# Mutating a minibinder against the major tail protein

The target is the major tail protein: MADDILMPPDSAQLVTTLARDWAFQVNTSTTAEPEWIFVNGLSKVGPTTDQTKQDDGDIHSGGYKSQLATAIGANVEIEGLRKGTLAGVALTPDPGQEFLRAKGRQIGYANIAHVRYWRTDALPDAMEAQVTVEWKDGTEDKEGLQTFTCTLTGRGKPKEIAKPKATP

The starting minibinder is: SHLRYPGIRIAEREAERTLRRLRRAGRPEAERSIPVRYDGFPWEATVTLESLEAFIRAAREAARQ

Co-folded model of the target and the binder:
Amino acid sequence: MADDILMPPDSAQLVTTLARDWAFQVNTSTTAEPEWIFVNGLSKVGPTTDQTKQDDGDIHSGGYKSQLATAIGANVEIEGLRKGTLAGVALTPDPGQEFLRAKGRQIGYANIAHVRYWRTDALPDAMEAQVTVEWKDGTEDKEGLQTFTCTLTGRGKPKEIAKPKATP
Amino acid sequence: SHLRYPGIRIAEREAERTLRRLRRAGRPEAERSIPVRYDGFPWEATVTLESLEAFIRAAREAARQ
């Protein structure tokens, strides 16, 4: 019977969450003491996980793939609009965007950025990580604003952190 | 038509719309986003009433030359 299908529990205690709100910062310091700045203009902060897999099937797999995950990559994709501040006749680009954009033009260890990102809603997620940086400017349309995508590939395990607090 | 200063363009319609929004806000610190073209690329810029009026004046002065 259709009404016998397993249904998720009715959960008056669950809170509906809509689009995820995130804050994202990059460390601009070259010393041991961090200097965190926001990367503004973001429309998406998307943490993802990928896996390295190894085939562990044998003749008993029945022709179906059998795989075991052997490593985990923690990545973050961010997207947004190029932003600046117009003060009279000077346009100052967002410093966080410019820092990541500059990192994306470098190679080796110079390409690595130190970042942290956390949910700004009631959900607890907050992470700190070392990442490689790939910056891509989006394609403009005739009336659209300049977009960008920045792909951040994790170097090692991200550190779970307490959400940063505003300093008095 | 566009308001032009070297490296920066703002469409006059966008400037007029944004000025109206800033004036309706009634506070000098109010900020609005406006599309600009900077060095040939489209950007989103943050402006206050004062900063947008300053740009308009500078662009019109530059056009007289």

Every structure and binding verdict here comes from computation, and none from measurement.

## Round 1: V47L

Binder V47, on strand 4, rests against target L86. Is V47L deleterious to binding?

Prediction: No, it is neutral. Leucine keeps that contact, suggesting room for a slightly larger hydrophobic side chain. Binder I8 now meets target V89, and binder S51 hydrogen-bonds to the backbone of target G88, without evident benefit. The starting design remains the baseline.

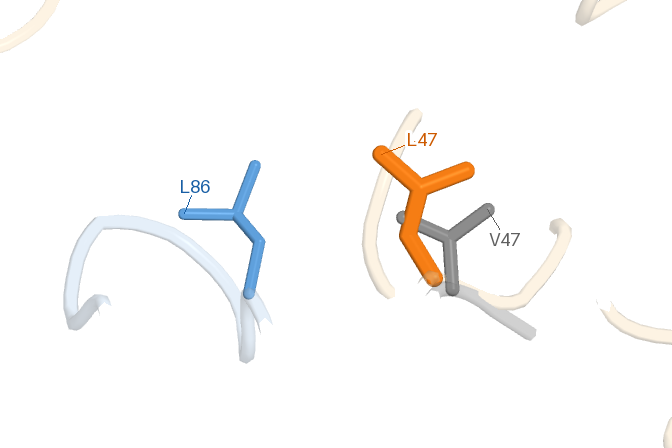
V47L beside target L86, with the old side chain gray, the new one orange and the target's residues blue. Each close-up shows one of several predicted models, with close polar atoms joined by dashes; a bond that most other predictions lack is treated as absent in the text.

## Round 2: R37Y

Binder R37, on strand 3, forms a salt bridge with target E140. Compared with the baseline, does R37Y improve binding?

Prediction: No, binding is on a par, and arginine stays. Tyrosine makes no lasting target contact, so the salt bridge probably contributes little.

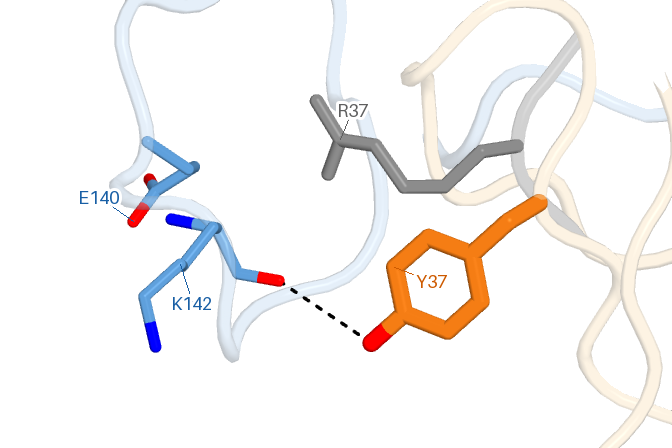
R37Y with target E140 and K142.

## Round 3: R37K

Lysine would preserve the positive charge facing target E140. Is binding worse or better with R37K?

Prediction: Neither; it is about the same, and the baseline stands. Lysine also finds no steady partner, another sign that this charge pair is dispensable.

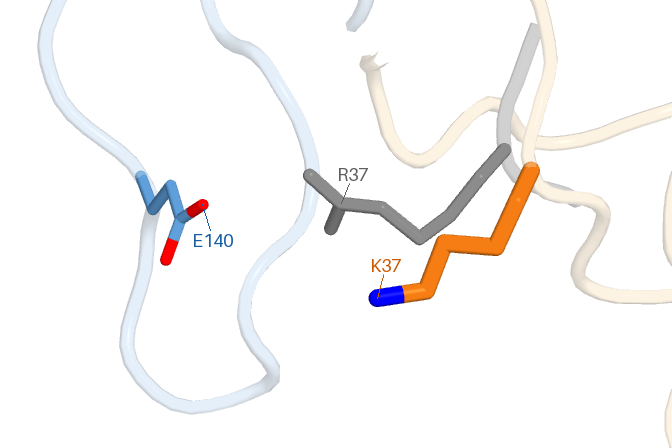
R37K with target E140.

## Round 4: A45L

Binder A45, on strand 4, only grazes target G84, L86 and L91. If the A45L variant were made, would it lose grip?

Prediction: Yes, its grip would loosen, so alanine stays. The variant has no reliable bound arrangement to inspect. Leucine may crowd a tight spot where binder and target strands pair.

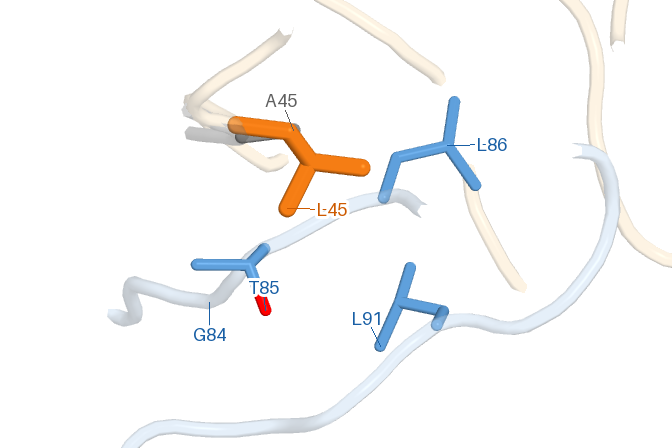
A45L with target G84, T85, L86 and L91.

## Round 5: V47N

V47N puts a polar amide where the binder's valine touches target L86. Where does this variant land relative to the baseline?

Prediction: Below it, and the mutation is dropped. Its placement on the target is uncertain, but asparagine plausibly makes a poor partner for a leucine side chain, which offers no hydrogen bonds.

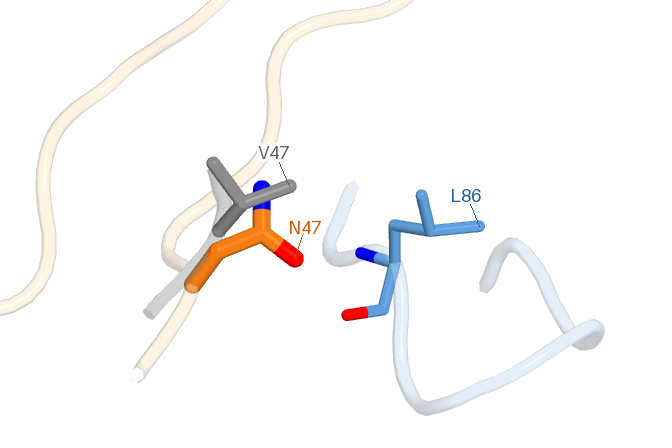
V47N laid onto the earlier design's pose, with target L86.

## Round 6: A45Y

A45Y swaps the binder's small methyl group near target G84, L86 and L91 for an aromatic side chain. Is this a neutral change for binding?

Prediction: No, it is detrimental, and alanine remains. No trustworthy complex emerges. As with leucine, too much bulk is a likely explanation.

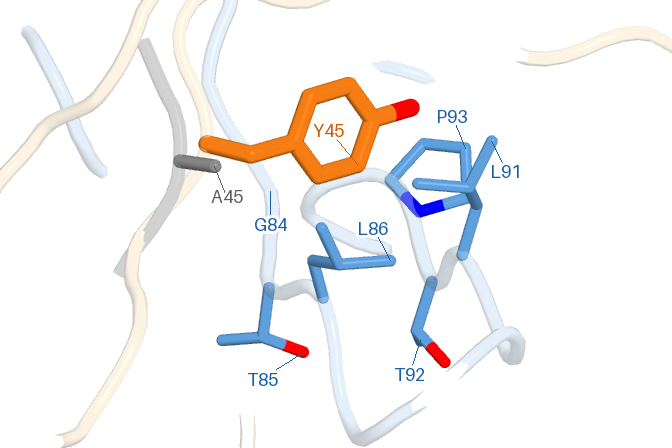
A45Y with target G84, T85, L86, L91, T92 and P93.

## Round 7: P42T

Binder P42, on strand 4, lies against target E140, L145 and Q146, sharing a backbone hydrogen bond with Q146. Is P42T deleterious?

Prediction: No, it is strongly advantageous and becomes the baseline. Threonine keeps the L145 contact and the backbone bond, though it no longer packs against E140 or Q146. Binder V36 now reaches target L91, and binder F41 reaches target Q146. Threonine favors extended strands, so replacing the constrained proline may let this segment settle better.

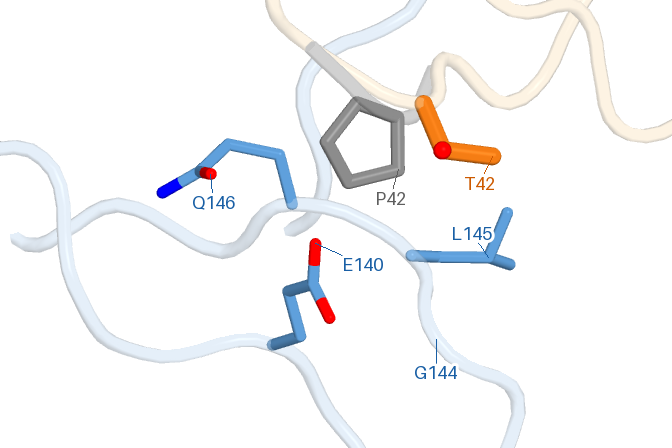
P42T with target E140, G144, L145 and Q146.

## Round 8: V47L

With T42 in place, binder V47 still touches target L86. Does V47L improve binding over this baseline?

Prediction: No, binding is on a par, and valine stays. Leucine holds the same contact, and binder S51 again gains a hydrogen bond to the backbone of target G88. Either hydrophobic residue seems sufficient.

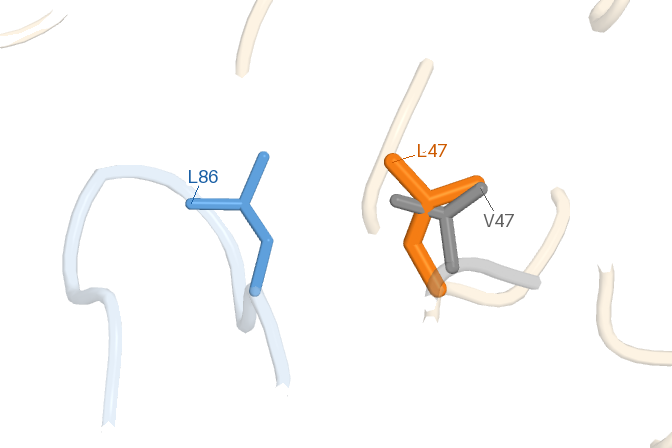
V47L with target L86.

## Round 9: Y5Q

Binder Y5, on strand 1, leans on target V89. Is binding worse or better with Y5Q?

Prediction: Far worse, so tyrosine is retained. Glutamine still touches V89, and binder I8 picks up target A90. However, binder F55 loses target G88 and V89, and binder V36 loses target L91. The aromatic ring may support a wider hydrophobic cluster that a flexible, polar side chain cannot hold together.

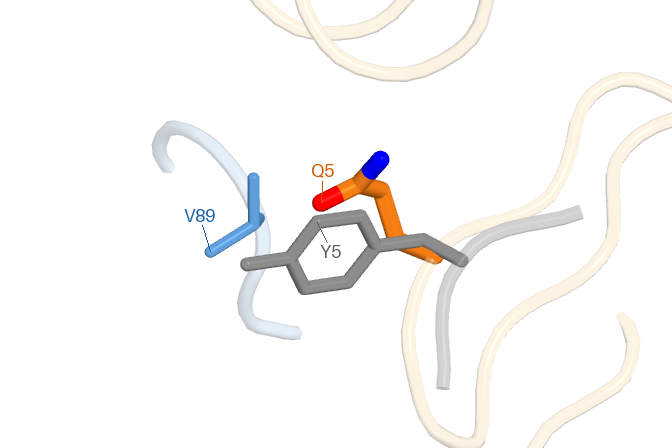
Y5Q with target V89.

## Round 10: V47E

V47E introduces a negative charge where the binder meets target L86. Would this variant lose grip?

Prediction: Yes, its grip would loosen greatly, and the baseline stands. The binder cannot be placed with confidence. Burying a carboxylate against leucine is probably costly, consistent with this position accepting valine and leucine but disfavoring asparagine.

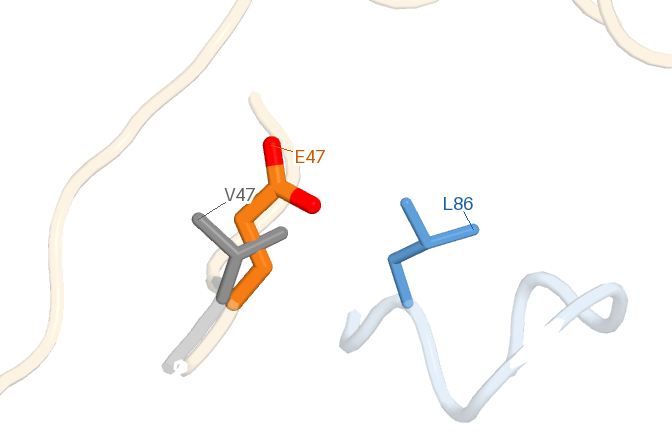
V47E with target L86.

## Round 11: F41N

Binder F41, on strand 4, sits against target Q146. Where does F41N land relative to the baseline?

Prediction: Below it, so phenylalanine stays. Asparagine still meets Q146 and binder I8 gains target A90, but binder V36 parts from target L91. The broad ring may offer better packing or help position the neighboring strand.

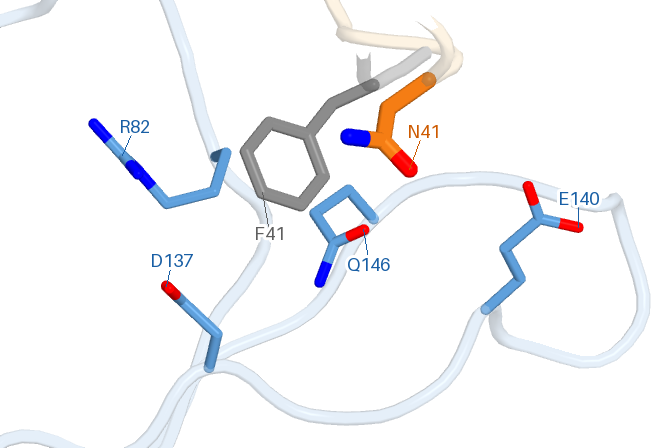
F41N with target R82, D137, E140 and Q146.

## Round 12: A45N

A45N places an amide where the binder's alanine brushes target G84, L86 and L91. Is it neutral as far as binding goes?

Prediction: No, it is severely detrimental and is discarded. Asparagine presses against target G84 and L91 and hydrogen-bonds to the backbone of target T85. Binder S51 gains target A87, while binder W43 loses target K83. As with leucine and tyrosine, crowding is the likely cost, and a new hydrogen bond need not repay it.

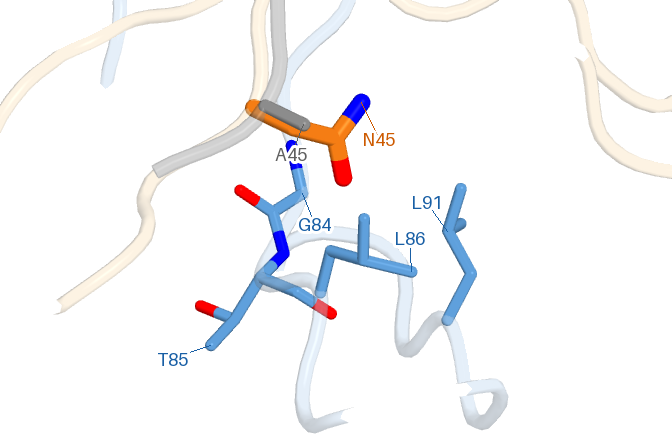
A45N with target G84, T85, L86 and L91.

## Round 13: W43F

Binder W43, on strand 4, nestles among target R82, K83, L91 and P93. Is W43F deleterious to binding?

Prediction: No, it is advantageous, and the baseline becomes P42T+W43F. Phenylalanine keeps all those partners, while binder I8, Y38 and F41 gain target A90, P93 and D137, respectively. The smaller ring may fill the site adequately while letting its neighbors draw closer.

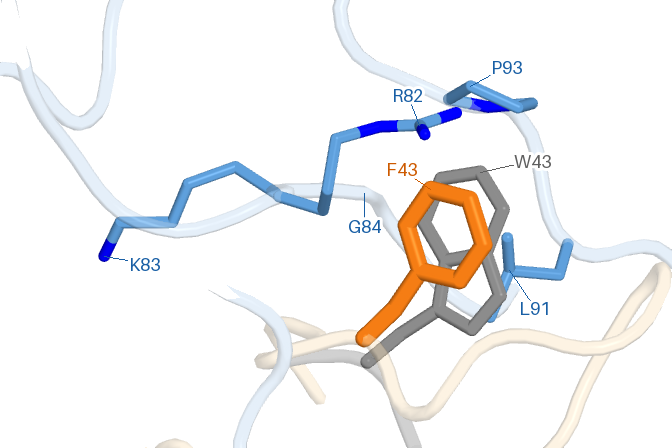
W43F with target R82, K83, G84, L91 and P93.

## Round 14: F55M

Binder F55, on helix 2, covers target L86, G88 and V89. Does the F55M version bind better than the baseline?

Prediction: No, binding declines, and phenylalanine remains. Methionine keeps L86 and V89 but misses G88, and binder V36 loses target L91. Hydrophobicity alone seems insufficient; a flat ring probably covers this target loop better than a flexible chain.

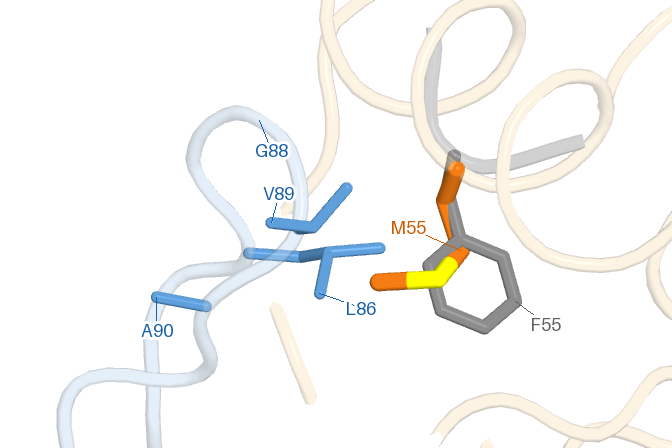
F55M with target L86, G88, V89 and A90.

## Round 15: F55N

F55N trades the same ring over target L86, G88 and V89 for a short, polar side chain. Is binding worse or better?

Prediction: Much worse, so the baseline holds. Asparagine reaches only L86, and binder V36 again loses target L91. Giving up both reach and hydrophobic character likely explains a steeper fall than with methionine.

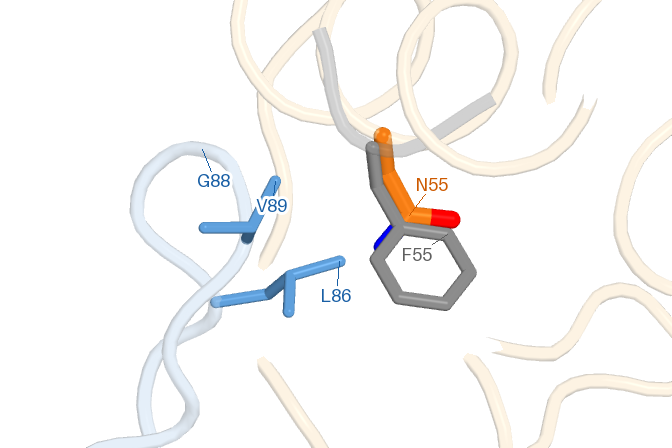
F55N with target L86, G88 and V89.

## Round 16: E44I

Binder E44, on strand 4, makes backbone hydrogen bonds with target R82 and G84, touches target K83 and L145, and forms a salt bridge with K83. Would E44I lose grip?

Prediction: Yes, its grip would loosen, and glutamate stays. Isoleucine preserves the backbone bonds and packing and adds target L81, but cannot form the salt bridge. Binder T42 also loses target G144 and L145, and binder I8 loses target A90. The missing charge and the disturbed packing may both contribute.

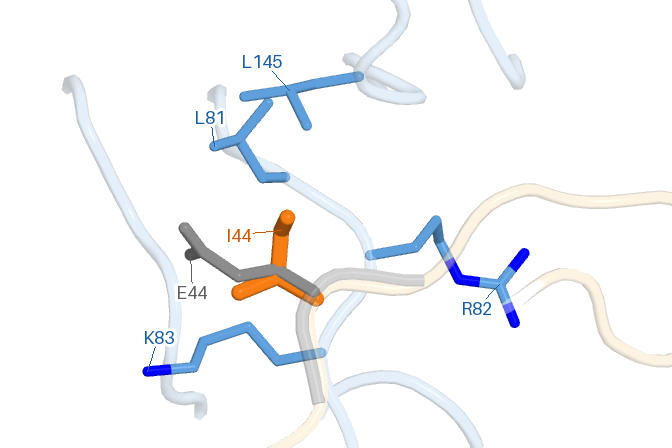
E44I with target L81, R82, K83 and L145.

## The design with P42T+W43F

The best design overall carries P42T+W43F. It has a confidently modelled interface and is predicted to bind far better than the start.

Its sequence is: SHLRYPGIRIAEREAERTLRRLRRAGRPEAERSIPVRYDGFTFEATVTLESLEAFIRAAREAARQ

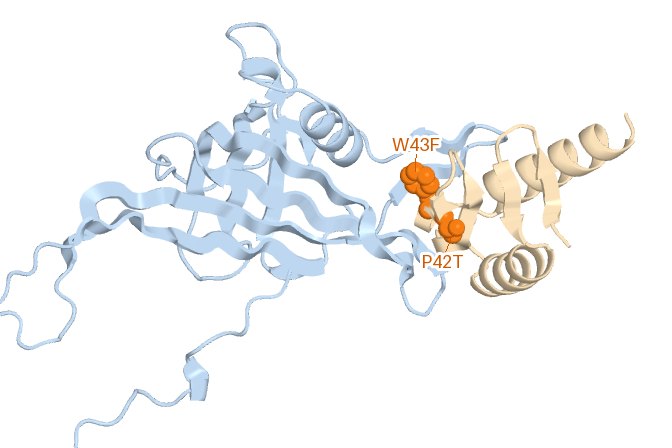
The whole final complex, target pale blue and binder pale orange, with the side chains changed by P42T+W43F as orange spheres.

## What does this target want from a binder?

The predictions favor a binder strand that pairs backbone to backbone with the target: binder position 42 with target Q146, 44 with R82 and G84, and 46 with G84 and L86. Along that strand they prefer phenylalanine to asparagine at 41, threonine to proline at 42, and phenylalanine to tryptophan at 43. Glutamate suits position 44 beside target K83, and position 45 does best as a small alanine.

They also favor hydrophobic cover for target L86, G88 and V89, supplied by aromatic rings at binder positions 5 and 55 and valine or leucine at 47. Packing between binder V36 and target L91 is worth watching, since it disappears in several variants predicted to be weaker. The salt bridge from binder R37 appears optional.

The changes to avoid, on these predictions, are added bulk at binder position 45, polar or charged residues at 47, loss of the rings at 5, 41 or 55, and isoleucine in place of the charge at 44.